The starting design is a nanobody set against a lipocalin-like domain-containing protein from Saccharophagus degradans. All structures here are computed, and variants are judged by predicted interface quality, not measured affinity. Residues are numbered sequentially along each chain, without an antibody numbering scheme.

Target: MGCTQKVPTDSAALIGEWRLKAITYSDGEFRQMESGNRVEFTSTDIMESIKGYGKRRYSYSREDNVLVLTSGADKVVWSILSQQQDVLSVETPIGVYQLVKH

Starting binder: QVQLQESGGGLVQAGGSLRLSCAASGSTFSINAMGWYRQAPGKQRELVAHSGWFGGTYYADSVKGRFTISRDNAKNTVYLQMNSLKPEDTAVYYCNALVPIGGPFFEDYWGQGTQVTVSS

Predicted structure:
Amino acid sequence: MGCTQKVPTDSAALIGEWRLKAITYSDGEFRQMESGNRVEFTSTDIMESIKGYGKRRYSYSREDNVLVLTSGADKVVWSILSQQQDVLSVETPIGVYQLVKH
Amino acid sequence: QVQLQESGGGLVQAGGSLRLSCAASGSTFSINAMGWYRQAPGKQRELVAHSGWFGGTYYADSVKGRFTISRDNAKNTVYLQMNSLKPEDTAVYYCNALVPIGGPFFEDYWGQGTQVTVSS
């Protein structure tokens, strides 16, 4: 009786600019972020803009709720923990990003 | 600040199994993610499996269904159970740990590597 259909979450649902609202770190620290902190998705790339730290660009691919980001030889895994129309929680190497669609 | 020690590599026939272990020591409170990479001679290092602190898990397509990553947080140890091994799995396997260092940046820590050789 369970759902067996895997509907791929279209990368179009991710496309756009997301405000980084908060980060939860692995030690339990929670930090609300000021305006100006953003994550932008295109069909092929992710751009992180963190105030005071500059911008970082990756190409990415998606498989289910996992994003594999590449920058040169480096690979980075982001895992989507929850995705709603305007709210996205993503585990990154830094912590859990809480993103709100701009 | 973080030291990683791999074990469990060796020579095994195709179809066999191995279990790799990687124990972390030092400032392990700061580790956000651990994973396994491999590098065969003349090839680029590739991500094999990844385990995030909050439960995110990734496997390369070439190993899905055959390899399983797991963690024992009490021992600060990550494992890679490798089943149904193929000659194409022959490589040096490296443990990796990711530590945030501020903003969008993190630092990678690596073990020394352990050789896995799969004979046909």
């Amino acid at each position: 009786m369970g759902c067996t259909q895997k509907v791929p979450t279209d990368s179009a649902a991710l496309i756009g600019e997301w405000r980084l609202k908060a980060i939860t770190y692995s030690d339990g620290e929670f930090r609300q972020m000021e305006s100006g902190n953003r994550v932008e998705f295109t069909s092929t790339d992710i751009m992180e803009s963190i105030k005071g730290y500059g911008k970082r660009r990756y190409s990415y691919s998606r498989e289910d709720n996992v994003l594999v980001l590449t920058s040169g030889a480096d690979k980075v895994v982001w895992s989507i923990l929850s995705q709603q129309q305007d709210v996205l929680s993503v585990e990154t190497p830094i912590g859990v990003y809480q993103l709100v669609k701009h | 600040q973080v030291q990683l020690q791999e074990s469990g590599g060796g020579l095994v026939q195709a179809g066999g199994s191995l279990r790799l272990s990687c124990a972390a020591s030092g400032s392990t409170f700061s580790i956000n993610a651990m994973g396994w990479y491999r590098q065969a001679p003349g090839k680029q290092r590739e991500l094999v499996a990844h385990s995030g602190w909050f439960g995110g898990t990734y496997y390369a397509d070439s190993v899905k269904g055959r390899f399983t990553i797991s963690r024992d947080n009490a021992k600060n140890t990550v494992y890679l159970q490798m089943n149904s091994l193929k000659p194409e799995d022959t490589a040096v396997y490296y443990c990796n740990a990711l530590v945030p260092i501020g903003g969008p940046f993190f630092e990678d820590y690596w073990g020394q590597g352990t050789q896995v050789t799969v004979s046909s």

In CDR1, Asn32 hydrogen-bonds to the target's Ser26 and the backbone of its Pro93 and Ile94. CDR2 lies across target strands, making backbone hydrogen bonds to Glu91. CDR3 rests on the target's Ile50, Tyr53, Val76, Pro93 and Ile94.

## Variant 1

The edits are Gly55Arg, Gly103Phe and Pro104Gly. Gly55 grazes target Glu91, Gly103 grazes target Tyr53 and Ile94, and Pro104 rests on target Ile50 and Tyr53.

Predicted binding is reduced. No reliable pose emerges, so the cause is unclear, though losing proline's nonpolar ring may contribute.

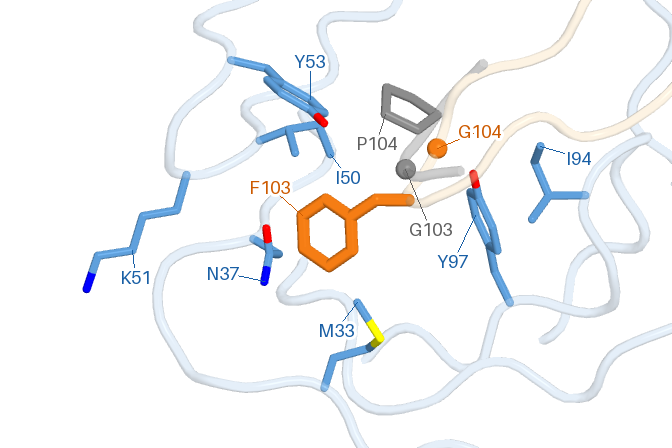
Pro104Gly and Gly103Phe near target Ile50, Tyr53 and Ile94, with old side chains gray, new ones orange and target residues blue. In every panel, a dashed line is a polar contact in that particular model; only those that persist from model to model count as bonds in the text.

## Variant 2

This variant combines Phe29Ile, Trp53Phe and Pro104Phe. Phe29 brushes target Ser26, Trp53 leans on it, and Pro104 meets target Ile50 and Tyr53.

The modelled interface improves, making this the running best. Phe104 additionally reaches the target's Leu20, Ile23 and Met33, while Phe53 keeps tryptophan's contacts and Ile29 makes no lasting ones. Fuller coverage of a hydrophobic patch is the likeliest reason.

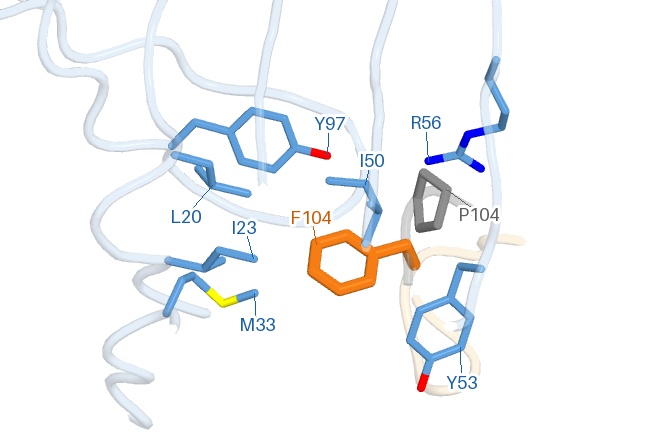
Pro104Phe among target Leu20, Ile23, Met33, Ile50 and Tyr53.

## Variant 3

Next come Gly52Ser, Tyr59Ser and Pro100Gly. Gly52 and Tyr59 skim target Glu91 and Glu63 respectively, and Pro100 sits against target Ile94.

The edits are predicted to impair binding. Ser52 hydrogen-bonds to target Glu91, but the binder's Gly56 loses its bond there and Gly100 lets go of Ile94. A looser CDR3 may add to the cost.

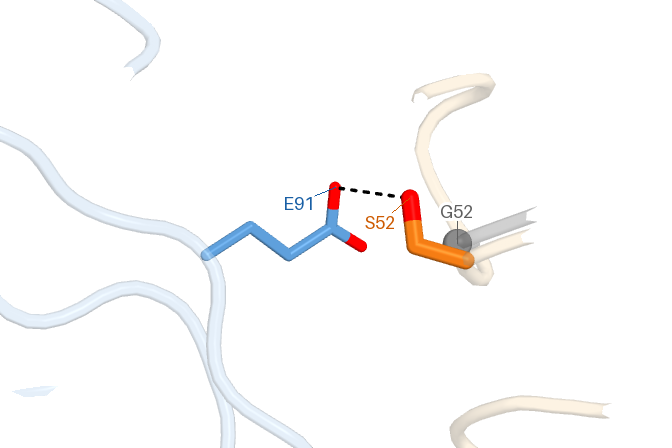
Gly52Ser beside target Glu91.

## Variant 4

Phe104Thr and Phe105Asp replace neighbouring CDR3 rings. Phe104 covers the target's hydrophobic patch, and Phe105 touches target Tyr53.

This is expected to be a much weaker binder, and it has no dependable pose. Small polar and charged side chains probably suit this greasy surface poorly.

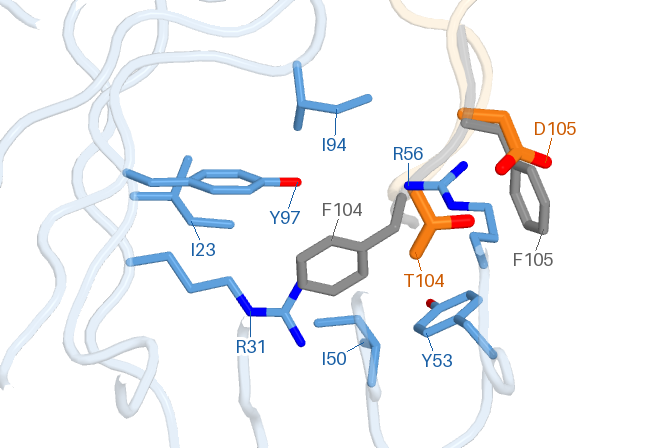
Phe104Thr and Phe105Asp laid onto the earlier pose, near target Ile23, Ile50 and Tyr53.

## Variant 5

Gly103Leu is paired with Phe106Trp. Gly103 lies at the edge of target Tyr53 and Ile94, while Phe106 rests on target Pro93 and Ile94.

The modelled interface deteriorates. The binder adopts a different pose, with Leu103 among target residues including Leu20, Val39 and Trp78, and Trp106 only grazing Ile94. The new hydrophobic contacts apparently do not repay the rearrangement.

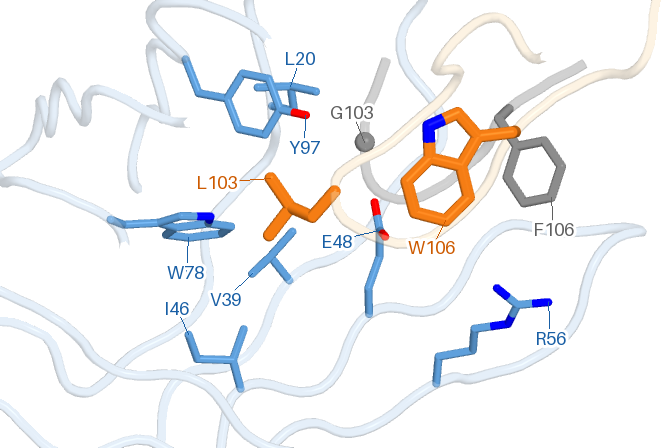
Gly103Leu and Phe106Trp, with the old binder laid onto the new pose, near target Leu20, Val39 and Trp78.

## Variant 6

CDR2 receives Gly52Glu, Gly55Ala and Tyr59His. Both glycines lightly touch target Glu91, and Tyr59 skims target Glu63.

Predicted binding is greatly reduced, with no settled pose. Glu52 would put negative charge beside the target's Glu91, so repulsion is plausible.

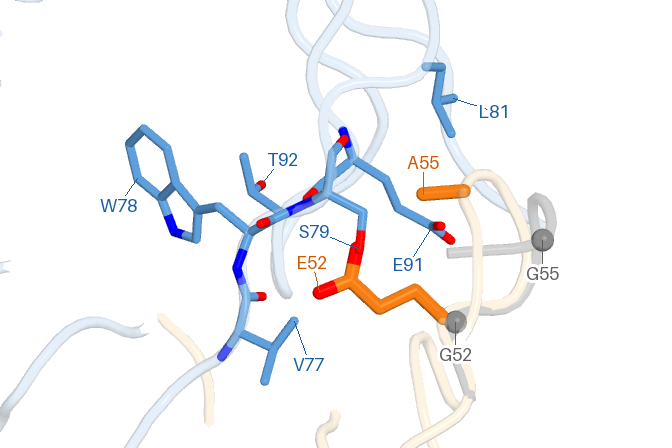
Gly52Glu and Gly55Ala laid onto the earlier pose, near target Ser79 and Glu91.

## Variant 7

The edits are Ser30Trp, Phe54Lys and Gly55Arg. Ser30 hydrogen-bonds to target Ser26, Phe54 spans target Thr24 to Ser26, Glu91 and Val96, and Gly55 brushes Glu91.

Together they are predicted to diminish binding. Trp30 trades the hydrogen bond for contact with target Asp27. Lys54 retains only target Glu91 and Val96, and Arg55 reaches target Leu81. Neither forms a salt bridge, so the added charges may bring little return.

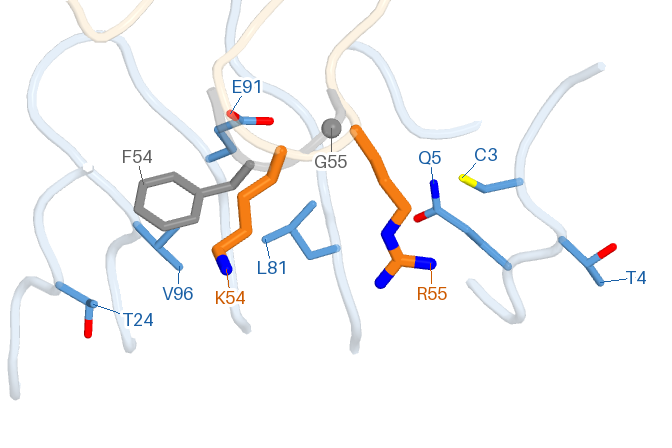
Phe54Lys and Gly55Arg near target Thr24, Leu81, Glu91 and Val96.

## Variant 8

Gly52Asp accompanies Phe53Glu. Gly52 skims target Glu91, while Phe53 bonds to it through the backbone and leans on target Ser26.

The modelled interface deteriorates sharply, and the pose is uncertain. As in variant 6, acidic side chains near the target's Glu91 are the suspected cause.

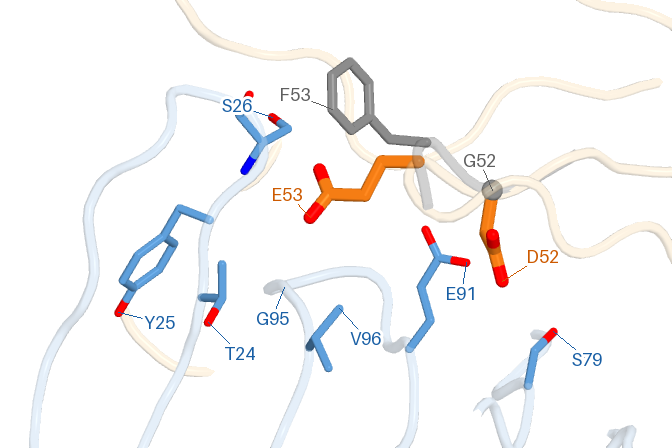
Phe53Glu and Gly52Asp laid onto the earlier pose, near target Ser26 and Glu91.

## Variant 9

Gly103Arg and Asp108Ala alter CDR3's charge. Gly103 has only glancing contact with target Tyr53 and Ile94, and Asp108 sits near target Asp74.

The pair is predicted to boost binding and becomes the running best. Arg103 forms salt bridges with the target's Asp27 and Glu29 and a backbone hydrogen bond to its Tyr25, despite target Arg31 nearby. Ala108 removes a like-charge pairing. Either electrostatic change could be responsible.

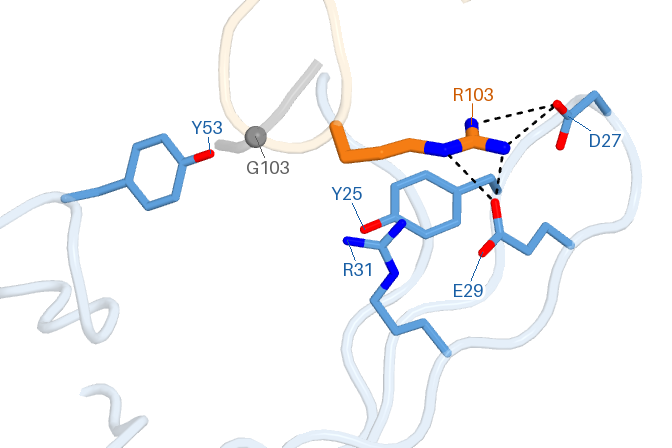
Gly103Arg with target Tyr25, Asp27, Glu29 and Arg31.

## Variant 10

This variant carries Phe53Tyr, Phe54Val and Phe104Ala. Phe53 touches target Ser26, Phe54 spreads from target Thr24 to Val96, and Phe104 covers the hydrophobic patch.

It is expected to be a weaker binder. The pose shifts and the binder's Tyr53 hydrogen-bonds to the backbone of target Val96, but Val54 keeps only Val96. Ala104 abandons target Ile23, Met33 and Ile50, probably the main cost.

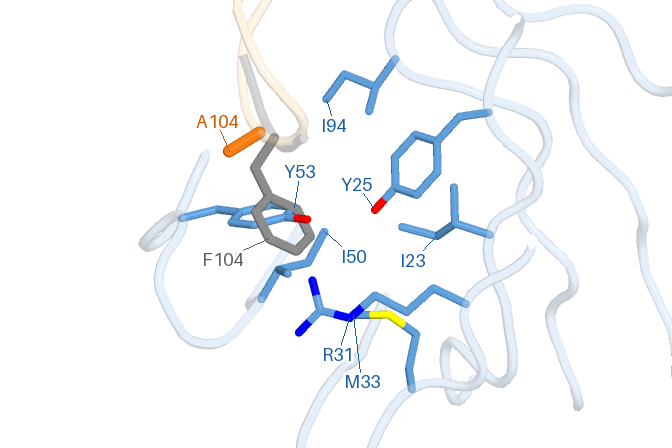
Phe104Ala near target Ile23, Met33, Ile50 and Tyr53.

## Variant 11

Phe53Leu, Arg103Ser and Phe104Tyr come together. The old residues respectively touch the target's Ser26, its Asp27 and Glu29, and its hydrophobic patch.

Predicted binding is reduced. Leu53 and Tyr104 preserve their predecessors' contacts, whereas Ser103 exchanges the salt bridges for a hydrogen bond to target Arg31. That exchange is a likely cause, although tyrosine's hydroxyl may also suit the patch poorly.

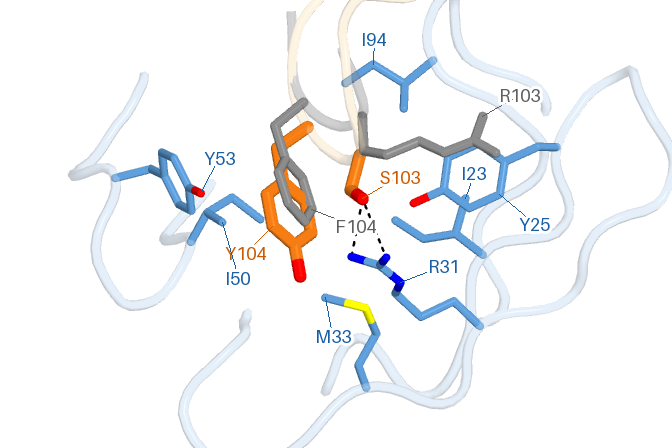
Phe104Tyr and Arg103Ser near target Tyr25, Arg31, Met33 and Ile50.

## Variant 12

The edits are Phe54Thr, Phe105Gly and Glu107Arg. Phe54 contacts target Thr24 to Ser26, Glu91 and Val96, Phe105 meets target Tyr53, and Glu107 has no steady partner.

The combination is predicted to improve binding and is carried forward as the running best. Thr54 hydrogen-bonds to target Glu91, and the binder's Phe53 and Leu47 gain contact with target Glu91 and Val77 respectively. Gly105 makes only faint contact, and Arg107 none that persists. A small hydroxyl side chain may let CDR2 seat better.

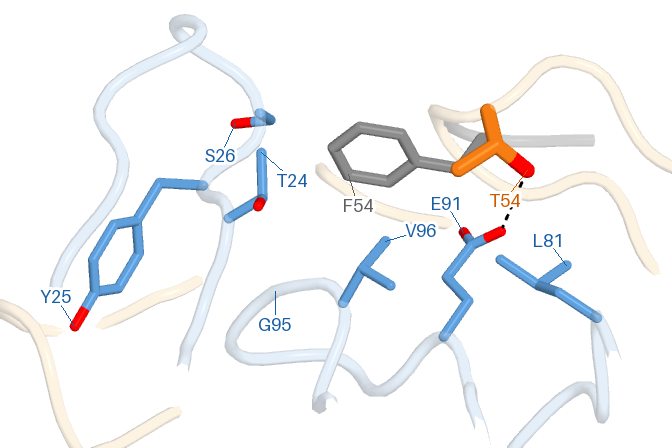
Phe54Thr near target Thr24, Glu91 and Val96.

## Variant 13

Asn32Thr is joined by Ala108His. Asn32 hydrogen-bonds to target Ser26 and the Pro93 backbone, while Ala108 grazes target Asp74.

The modelled interface deteriorates. Thr32 keeps only the Pro93 bond, and His108 merely brushes target Lys75. Threonine may be too short to bridge both target loops.

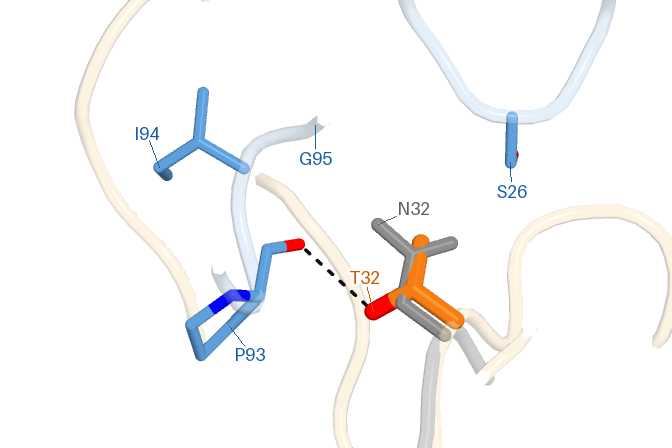
Asn32Thr near target Ser26 and Pro93.

## Variant 14

Here the edits are Asn32Tyr, His50Ser and Phe104Leu. Asn32 links target Ser26 and Pro93, His50 rests on target Val77, and Phe104 occupies the hydrophobic patch.

They are predicted to impair binding severely. Tyr32 stays in contact without the hydrogen bonds, Ser50 scarcely reaches Val77, and Leu104 loses target Ile23, Arg31 and Met33. Weakening several anchors at once probably explains the size of the drop.

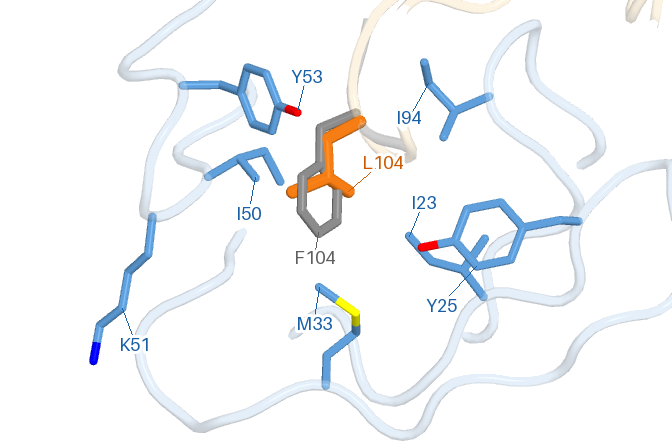
Phe104Leu near target Ile23, Met33, Ile50 and Tyr53.

## Variant 15

Gly52Arg and Thr54Arg add positive charge to CDR2. Gly52 skims target Glu91, and Thr54 hydrogen-bonds to it.

A much weaker binder is expected. Arg52 does form a salt bridge with Glu91 and a hydrogen bond to target Ser79. However, Arg54 makes only faint contacts, and the binder's Phe53 comes off target Glu91, Gly95 and Val96. Crowding seems to outweigh the charge pairing.

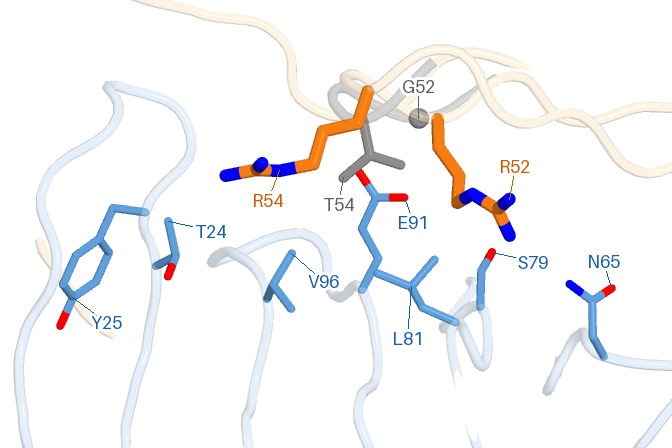
Gly52Arg and Thr54Arg near target Ser79, Glu91 and Val96.

## Variant 16

This variant makes His50Tyr, Phe53Arg and Leu98Val. His50 touches target Val77, Phe53 lies against target Ser26, Glu91, Gly95 and Val96, and Leu98 meets target Val76 and Pro93.

Predicted binding is strongly reduced. Tyr50 still touches Val77, but Arg53 retains only Ser26 and the backbone bond to Glu91, and Val98 loses Val76. Thinner nonpolar packing is the probable reason.

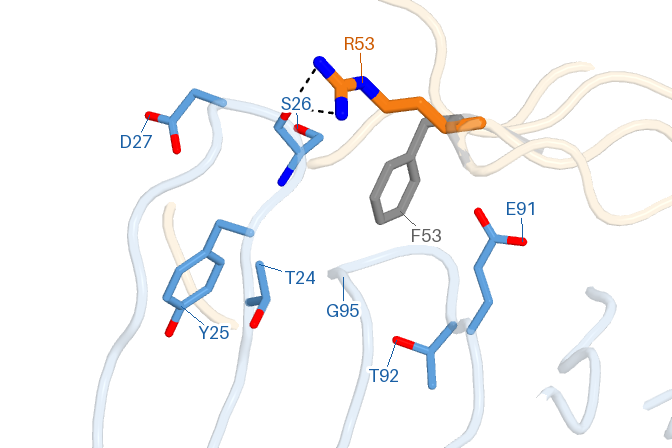
Phe53Arg near target Ser26, Glu91 and Gly95.

## Variant 17

The edits are Ser30Thr, Asn32Ile and Phe53Gly. Ser30 brushes target Ser26, Asn32 bonds to target Ser26 and Pro93, and Phe53 nestles against target Ser26, Glu91, Gly95 and Val96.

The modelled interface deteriorates markedly. Thr30 has no stable contact, Ile32 touches its partners without hydrogen bonding, and Gly53 keeps only the backbone bond to Glu91. The lost bonds and missing ring likely both matter.

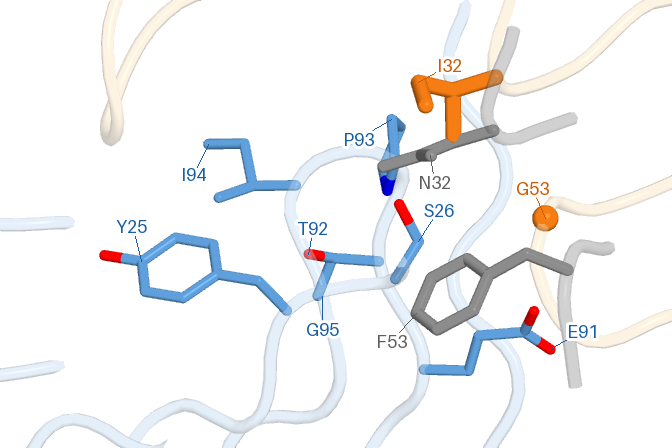
Phe53Gly and Asn32Ile near target Ser26, Glu91, Pro93 and Gly95.

## What the target favors

Variant 12 is the best overall, with a confidently modelled interface and much better predicted binding than the start. It carries Phe29Ile, Trp53Phe, Phe54Thr, Gly103Arg, Pro104Phe, Phe105Gly, Glu107Arg and Asp108Ala.

Final binder: QVQLQESGGGLVQAGGSLRLSCAASGSTISINAMGWYRQAPGKQRELVAHSGFTGGTYYADSVKGRFTISRDNAKNTVYLQMNSLKPEDTAVYYCNALVPIGRFGFRAYWGQGTQVTVSS

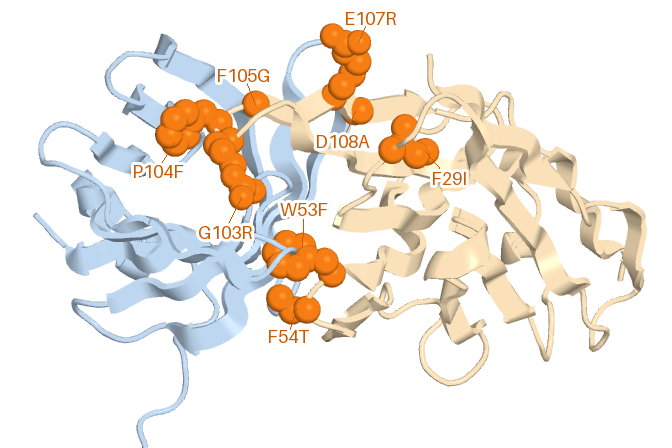
The final complex, with the target pale blue, the binder pale orange and side chains that differ from the start as orange spheres.

Because edits came in groups, each position's role is inferred. In CDR3, the predictions favor phenylalanine at 104 over the target's Ile23, Met33, Ile50 and Tyr53, and arginine at 103 beside its Asp27 and Glu29. The binder's Leu98 and Phe106 supply nonpolar cover for target Val76 and Pro93.

Around target Glu91, they favor a compact CDR2, with glycine at 52, phenylalanine at 53 and threonine's hydroxyl at 54. The binder's Asn32 provides hydrogen bonds to target Ser26 and Pro93, while its His50 and Tyr58 rest on the target's strands.

The predictions argue against shrinking the side chain at binder position 104, giving up the hydrogen bonds at 32, or placing acidic residues near target Glu91. They also disfavor long basic side chains at binder positions 52 to 55, even when a salt bridge forms.